# Designing a minibinder for a streptococcal DUF1033 protein

The target was a DUF1033 family protein from Streptococcus, possibly a single domain of it. Its binding site took in the helix from K41 to S50, the stretch running on to Y54, and a separate segment around F104 and R106.

Target sequence: MYQVVELYGAFEPWWFLDDWKDDIIKVQHYDTFDEAMSAFKKQWTHLRVSHPFYKSRASLLAAFWDTKHQTWCDDCEESLQEYHSLALLKNWEELPEDEHQQQFERRNDPVRPLSACQLKKIG

The starting binder had 67 residues and three helices: PSLEELPSILNALIEFMTDKAFDQIMQVLDKAEEENGDGEFSAAVLEQLIEILEDDLEAQQEEESQQ

Backbone model:
């Protein structure tokens, strides 16, 4: 059972922080990898053409963003980048390595340090 | 179609995208990133993607009529 998951929030999908499912805005279930992969490609393409920045991984975890979309975080005392993200999961877990797709290991973003808030949550 | 209509047309066509079309689209996006860097895609790029997807849809309709 595969899930194509869309997320929106202040953290990229690959961190899998404790409450990461709180960012989920849409879930679609598929019986086969091929069905899930076809759906993922469509959503990836939608997000790629509508956002200036992205980072995508071979594990089929991707984040898309526009620097104009940031939210002030009172606890962090800083603005956080909002990400529209996409994940293809197998039984709600990261794909096994033999299902990774190298063509999705790509990005157009500059290398950026994590925010202090992200470091606390990850750390 | 006007520049304002291109994103709507593109989004509608993506819903019918095949793997073959996706591979072609990825090549166009790679070239656009090399030439323009970061930022929004030009109208010319959006028109290329639309053409790929329209040709893809036409091929699908032709294949379906042969079944």
């Amino acid at each position: 059972m595969y899930q194509v998951v869309e997320l929106y929030g202040a953290f990229e999908p690959w961190w899998f922080l404790d409450d990461w499912k709180d960012d989920i805005i849409k879930v679609q279930h598929y019986d086969t990898f091929d069905e899930a992969m076809s759906a993922f490609k469509k959503q990836w393409t939608h997000l790629r053409v509508s956002h200036p920045f992205y980072k995508s991984r071979a594990s089929l975890l991707a984040a898309f963003w526009d620097t104009k979309h940031q939210t002030w975080c009172d606890d962090c005392e800083e603005s956080l980048q909002e990400y529209h993200s996409l994940a293809l999961l197998k039984n709600w877990e990261e794909l096994p390595e033999d299902e990774h797709q190298q063509q999705f290991e790509r990005r157009n973003d500059p290398v950026r340090p994590l925010s202090a808030c992200q470091l606390k949550k990850i750390g | 179609p006007s520049l304002e209509e291109l994103p709507s047309i593109l989004n509608a066509l993506i819903e019918f995208m095949t793997d073959k079309a996706f591979d072609q689209i990825m090549q166009v996006l790679d070239k656009a990133e090399e030439e323009n860097g970061d930022g929004e895609f030009s109208a010319a790029v959006l028109e290329q993607l639309i053409e790929i997807l329209e040709d893809d849809l036409e091929a699908q309709q032709e294949e379906e009529s042969q079944q």

All structures and effects described here came from prediction, and real binding may differ. Each trial mutated the reference, meaning the best binder so far.

## The loop near P52 and the patch around W44

Trial 1 combined E40F+F41P+E54Q. In the binder's loop, F41 lay against target R48 and V49, while E40, like E54 in helix 3, had no steady contact. The variant came out ahead in the prediction and became the reference. F40 now covered target S50, H51 and P52, P41 kept V49, and binder G39 formed a backbone hydrogen bond with P52. Q54 made no lasting contact. Extra buried surface and a stiffer loop may both have helped.

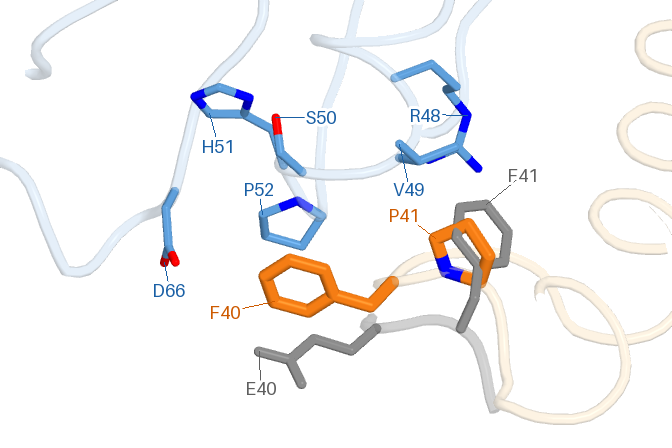
E40F and F41P beside target R48 to P52, with old side chains gray, new ones orange and target residues blue. Throughout, dashed lines are the polar contacts of just the one model drawn; the description keeps to bonds found in a majority of the models.

Trial 2 made F22T in helix 2, where the phenylalanine touched target K41, W44 and F104. The predicted effect was negative. T22 reached only K41, and although binder M26 picked up F104, threonine was probably too small and polar for this aromatic patch.

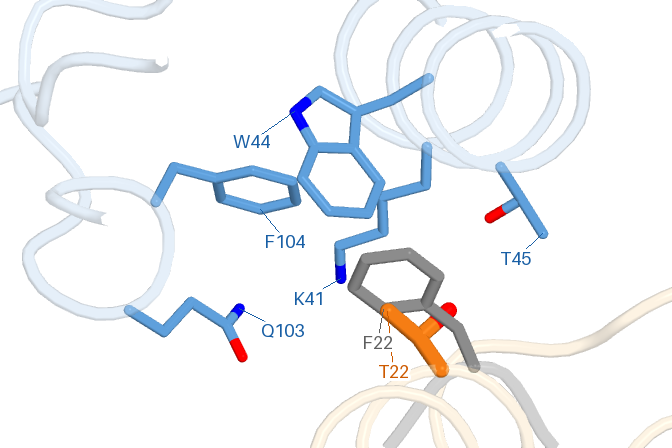
F22T near target K41, W44 and F104.

Trial 3, E15T+F22R+F40Y, changed both phenylalanines along with E15 in helix 1, which hydrogen-bonded to target K42 and H46. It scored far below the reference. T15 lost H46 and Y40 lost H51. R22 hydrogen-bonded to target Q103 but left the aromatic residues and brought a positive charge close to K41, a plausible source of repulsion.

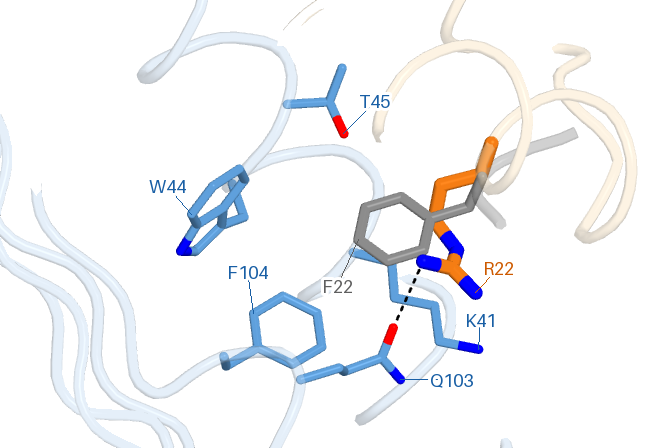
F22R near target K41, W44, Q103 and F104.

Trial 4 introduced L10F+D38E+F40W. L10 rested on target V49, D38 on F53, and F40 on S50 to P52. The variant was expected to be a weaker binder. All these contacts survived and F10 added target T45, but binder N11 and E15 loosened their hold on H46. The added bulk may have shifted helix 1.

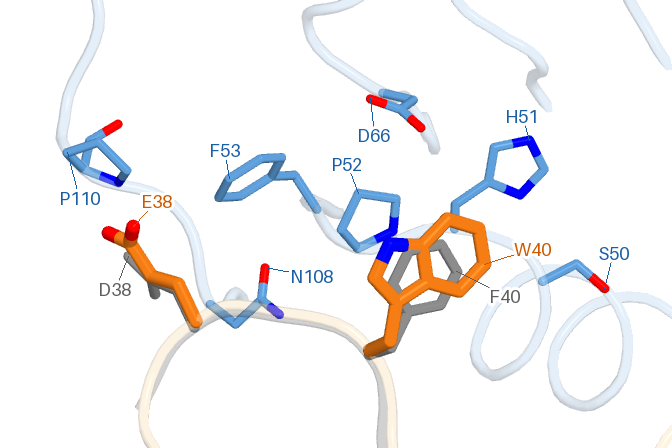
F40W and D38E beside target S50 to F53.

In trial 5, M26W replaced a helix 2 methionine lying against target W44 and R106. It came out behind in the prediction, even though W26 kept both partners and added Q103 and F104. The contacts did not explain this; perhaps a rigid ring fitted less comfortably than a flexible chain.

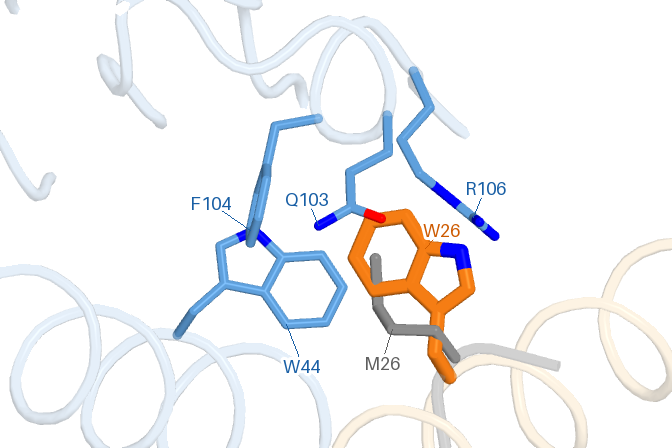
M26W among target W44, Q103, F104 and R106.

## Around K41, F53 and R106

Trial 6 tested D19L, at an aspartate in helix 2 that formed a salt bridge with target K41. The predicted effect was strongly negative. Leucine still touched the lysine but could not pair with its charge, which suggested that the charge pairing was what mattered.

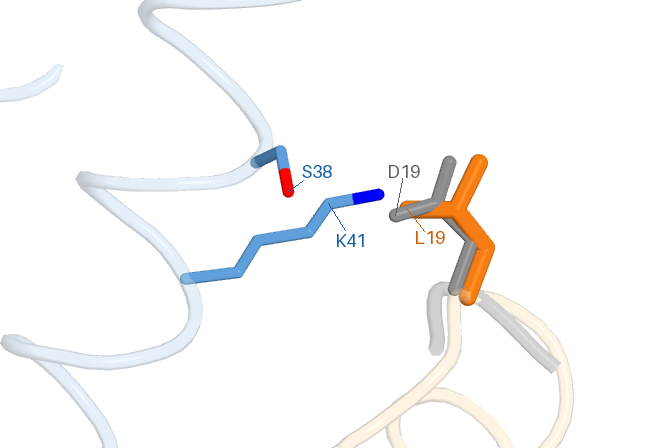
D19L near target S38 and K41.

Trial 7 made D38P in the loop, where aspartate lay against target F53. The variant scored above the reference and replaced it. P38 touched both F53 and N108, binder M17 met target T45, and L29 met R48. Binder E33 gave up target Y54 and R106 for a hydrogen bond to N108. Proline probably steadied the loop while offering F53 a nonpolar ring.

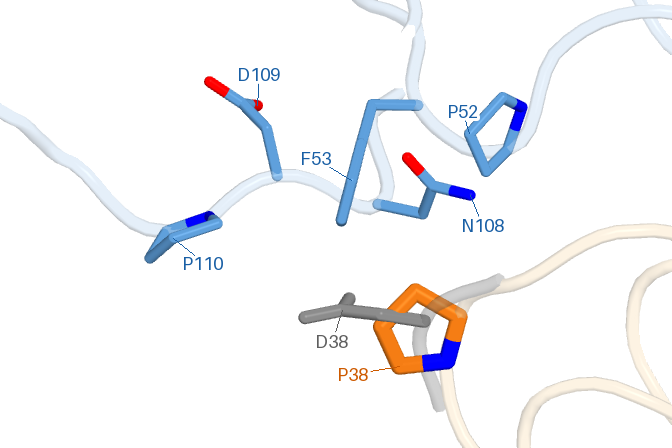
D38P near target P52, F53 and N108.

Trial 8, A59E, altered a helix 3 residue with no steady target contact. The prediction was essentially unchanged and the reference stayed. The glutamate found no partner either.

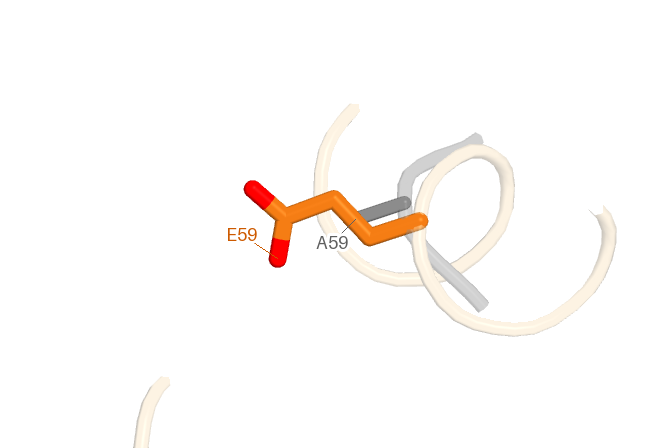
A59E, with no target residue close enough to draw.

In trial 9, D30E lengthened the helix 2 side chain that formed a salt bridge with target R106. It scored about level with the reference and was not kept. E30 only grazed R106, while binder E33 swung from target N108 back to Y54. This bridge therefore seemed dispensable, at least with the negative charge retained.

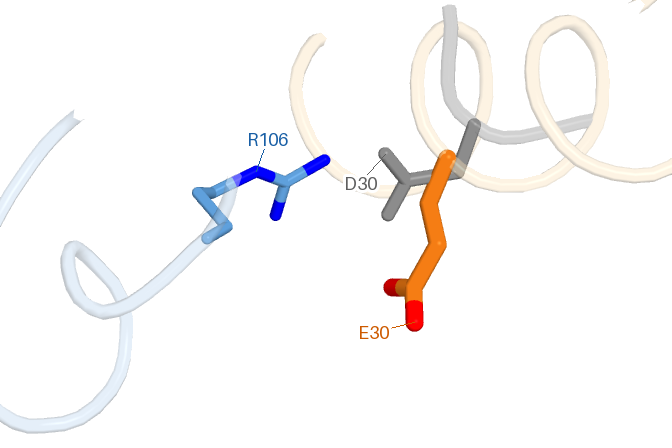
D30E beside target R106.

## The target helix and its flanks

Trial 10 combined I14Q+M17F+M26L. I14 nestled among target K42, T45 and H46, M17 touched K41, K42 and T45, and M26 touched W44 and R106. The variant was expected to be a much weaker binder. Q14 merely brushed H46, F17 lost T45, and binder E15 lost its bond to H46, while L26 kept its partners. Losing hydrophobic packing at position 14 was a likely cause, though it was not tested alone.

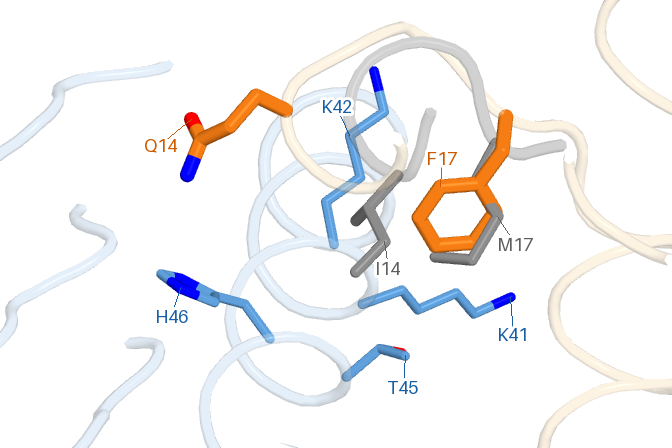
M17F and I14Q against target K41, K42, T45 and H46.

Trial 11 made E58A, at another helix 3 position without a stable contact. The predicted effect was neutral, so the reference stood. Alanine likewise stayed clear of the target.

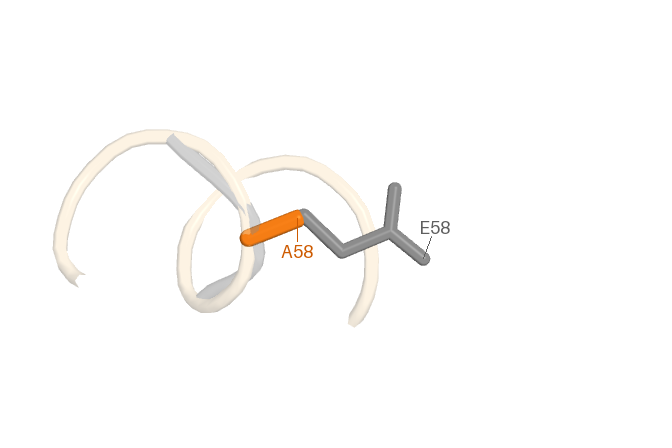
E58A, with no target residue near enough to show.

Trial 12 introduced E15Y+F22L+E33D. E15 bonded to target K42 and H46, F22 touched K41, W44 and F104, and E33 engaged R48 and N108. The variant drew level in the prediction and was not adopted. Y15 lost H46 and L22 touched only K41, but D33 preserved the R48 salt bridge and the N108 hydrogen bond. Binder M26 spread onto target Q103 and F104, perhaps compensating alongside a still hydrophobic position 22.

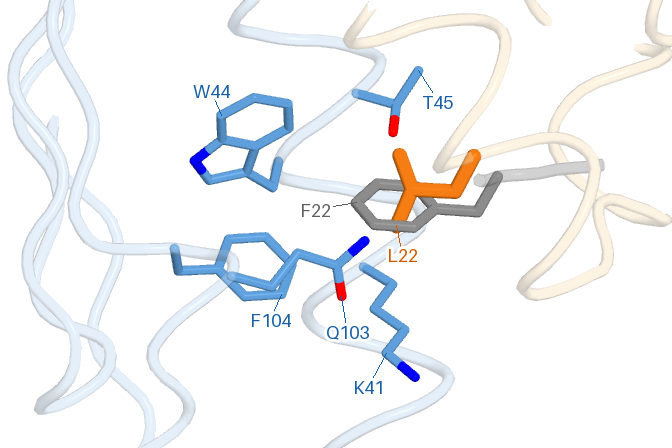
F22L near target K41, W44 and F104.

Trial 13, F22W+D30E+E33I, changed the ring on the target's aromatic patch and the acids paired with target R106 and R48. It scored below the reference. W22 gained Q103 and a hydrogen bond to T45 but lost W44, and E30 held on to R106 this time. I33 could not pair with R48, which may have contributed to the decline.

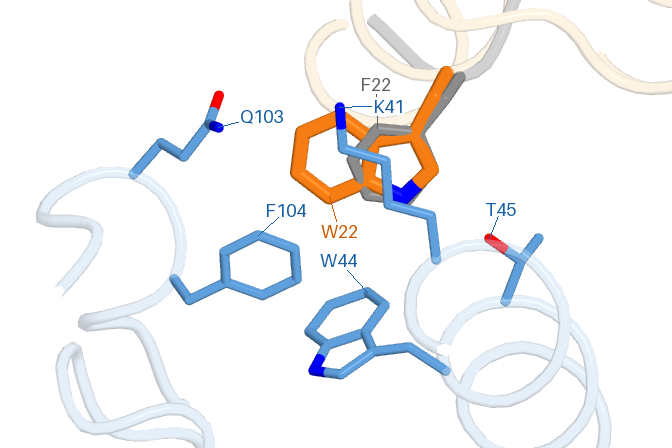
F22W near target W44, T45, Q103 and F104.

Trial 14 made N11H+L29D+P38H. N11 hydrogen-bonded to target H46, L29 leaned on R48, and P38 lay against F53 and N108. The variant came out far behind in the prediction. H11 kept its bond, D29 formed a salt bridge with R48, and H38 bonded to the backbone of N108 but left F53. The new polar contacts apparently did not repay the loss of nonpolar packing and loop rigidity.

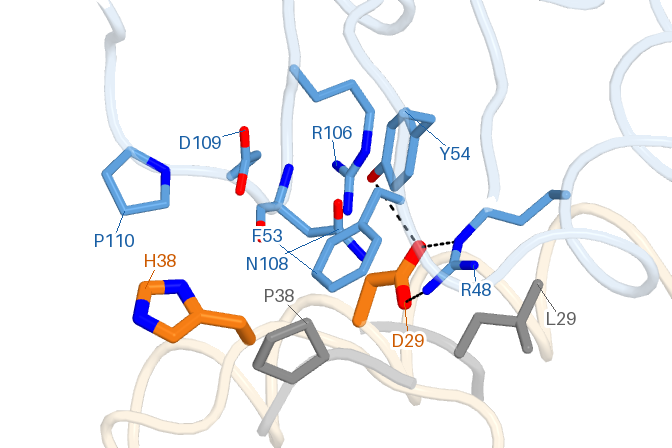
P38H and L29D near target R48, F53 and N108.

Trial 15 tried I14V+D30W+E33Y, changing the isoleucine against target K42, T45 and H46 and the acids paired with R106 and R48. Weaker binding was predicted. V14 retained its partners, while W30 touched R106 and Y33 touched N108. Both salt bridges were gone, as was the packing of binder M26 on R106, so the aromatic substitutions were the likelier cause.

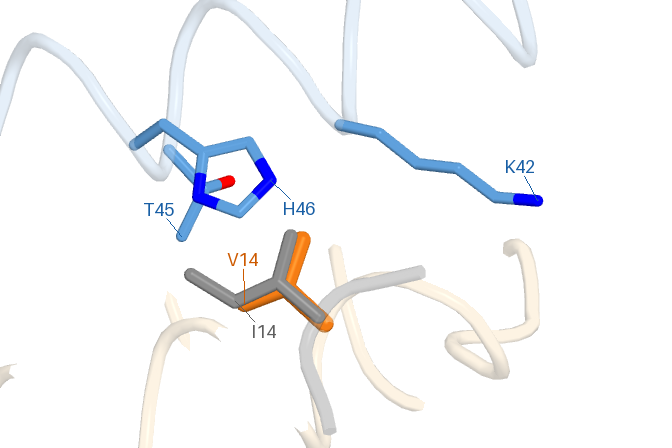
I14V against target K42, T45 and H46.

In trial 16, E15D shortened the residue bonded to target K42 and H46. The prediction showed no real difference, and the reference was retained. D15 made the same bonds, so either acid seemed able to reach.

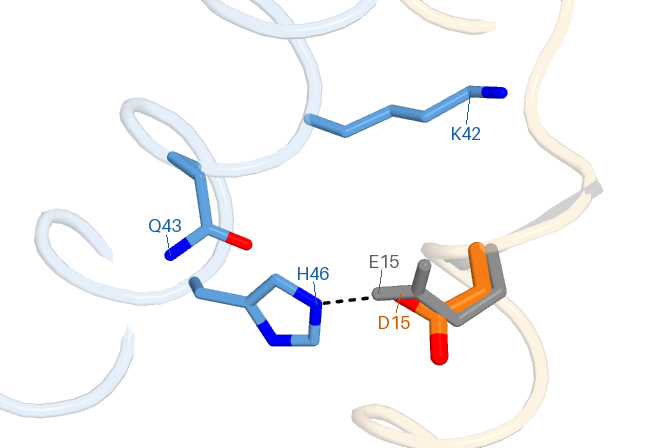
E15D beside target K42, Q43 and H46.

Trial 17 combined E15R+I25L+L29Y. Besides that same glutamate, it changed I25, which skimmed target T45, and L29, which lay on R48. The predicted effect was sharply negative. L25 still skimmed T45, Y29 added V49, and R15 lost H46. That loss had been tolerated in trial 12, so a positive charge near target K42 or crowding by the tyrosine seemed more plausible explanations.

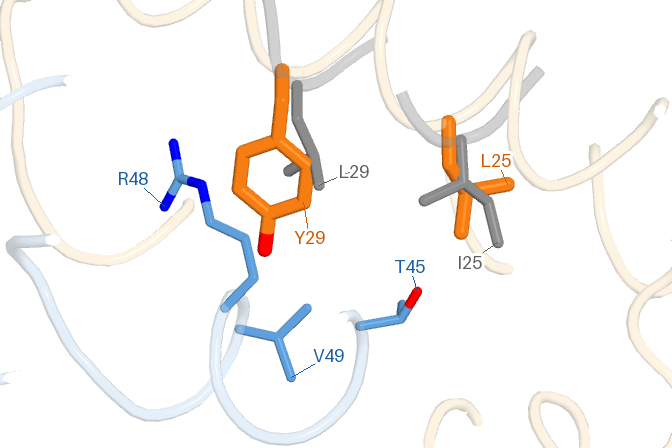
L29Y and I25L near target T45, R48 and V49.

Trial 18 made I52T in helix 3, where isoleucine had no steady contact with the target. It scored much the same as the reference and was not carried forward. Threonine also remained outside the interface.

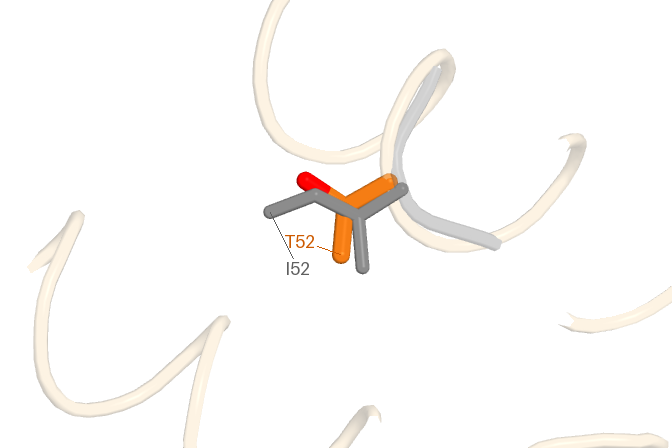
I52T, with no target residue within drawing range.

Trial 19 introduced L10M+D19L+M26Y, at residues that met target V49, K41, and W44 with R106, respectively. It fell far behind in the prediction. The binder could not be placed reliably, so no new contacts could be read. D19L had been very costly alone and may have been so again.

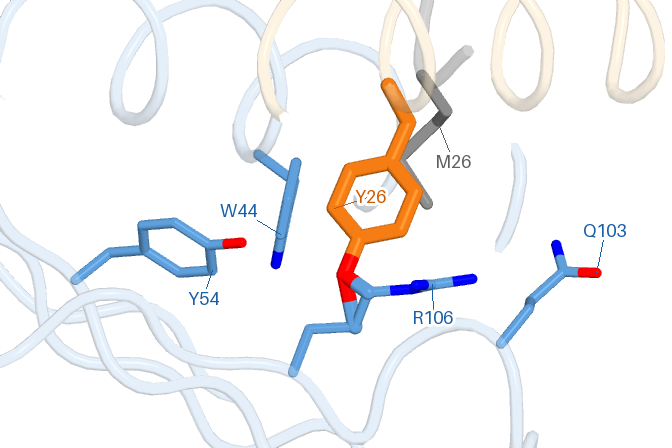
M26Y near target W44, Y54, Q103 and R106.

## What the target wants

The best design came from trial 7 and carried D38P+E40F+F41P+E54Q. It scored above the starting binder, and its interface was predicted with confidence.

Final sequence: PSLEELPSILNALIEFMTDKAFDQIMQVLDKAEEENGPGFPSAAVLEQLIEILQDDLEAQQEEESQQ

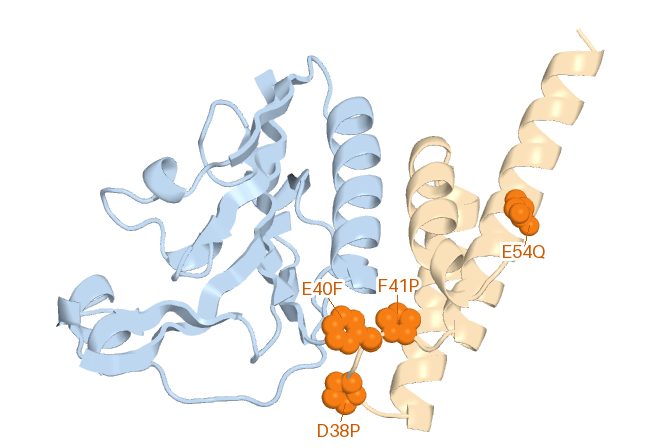
The final complex, with the target pale blue, the binder pale orange and the mutated side chains as orange spheres.

The predictions favored a hydrophobic core on the binder: a branched aliphatic residue at 14 against the target helix, phenylalanine at 22 and flexible methionine at 26 over target W44, and leucine at 29 against R48. Leucine at 22 was tolerated in one combination. In the loop, they favored proline at 38 against target F53, and F40 with P41 over target V49 to P52, though that pair was only introduced together with E54Q.

Around this core, the predictions favored acidic side chains. The evidence was clearest for aspartate at 19, opposite target K41, and suggestive for an acid at 33, opposite R48. Positions 15 and 30 accepted either acid, and helix 3 positions 52, 58 and 59 were indifferent to the changes tried.

The changes to avoid, as predicted, were removing the charge at 19, threonine at 22 and tryptophan at 26. On evidence from combined mutations, so were arginines near target K41 and K42 and polar replacements at 14, 29 and 38. A bulkier side chain that touched more of the target was no guarantee of stronger predicted binding.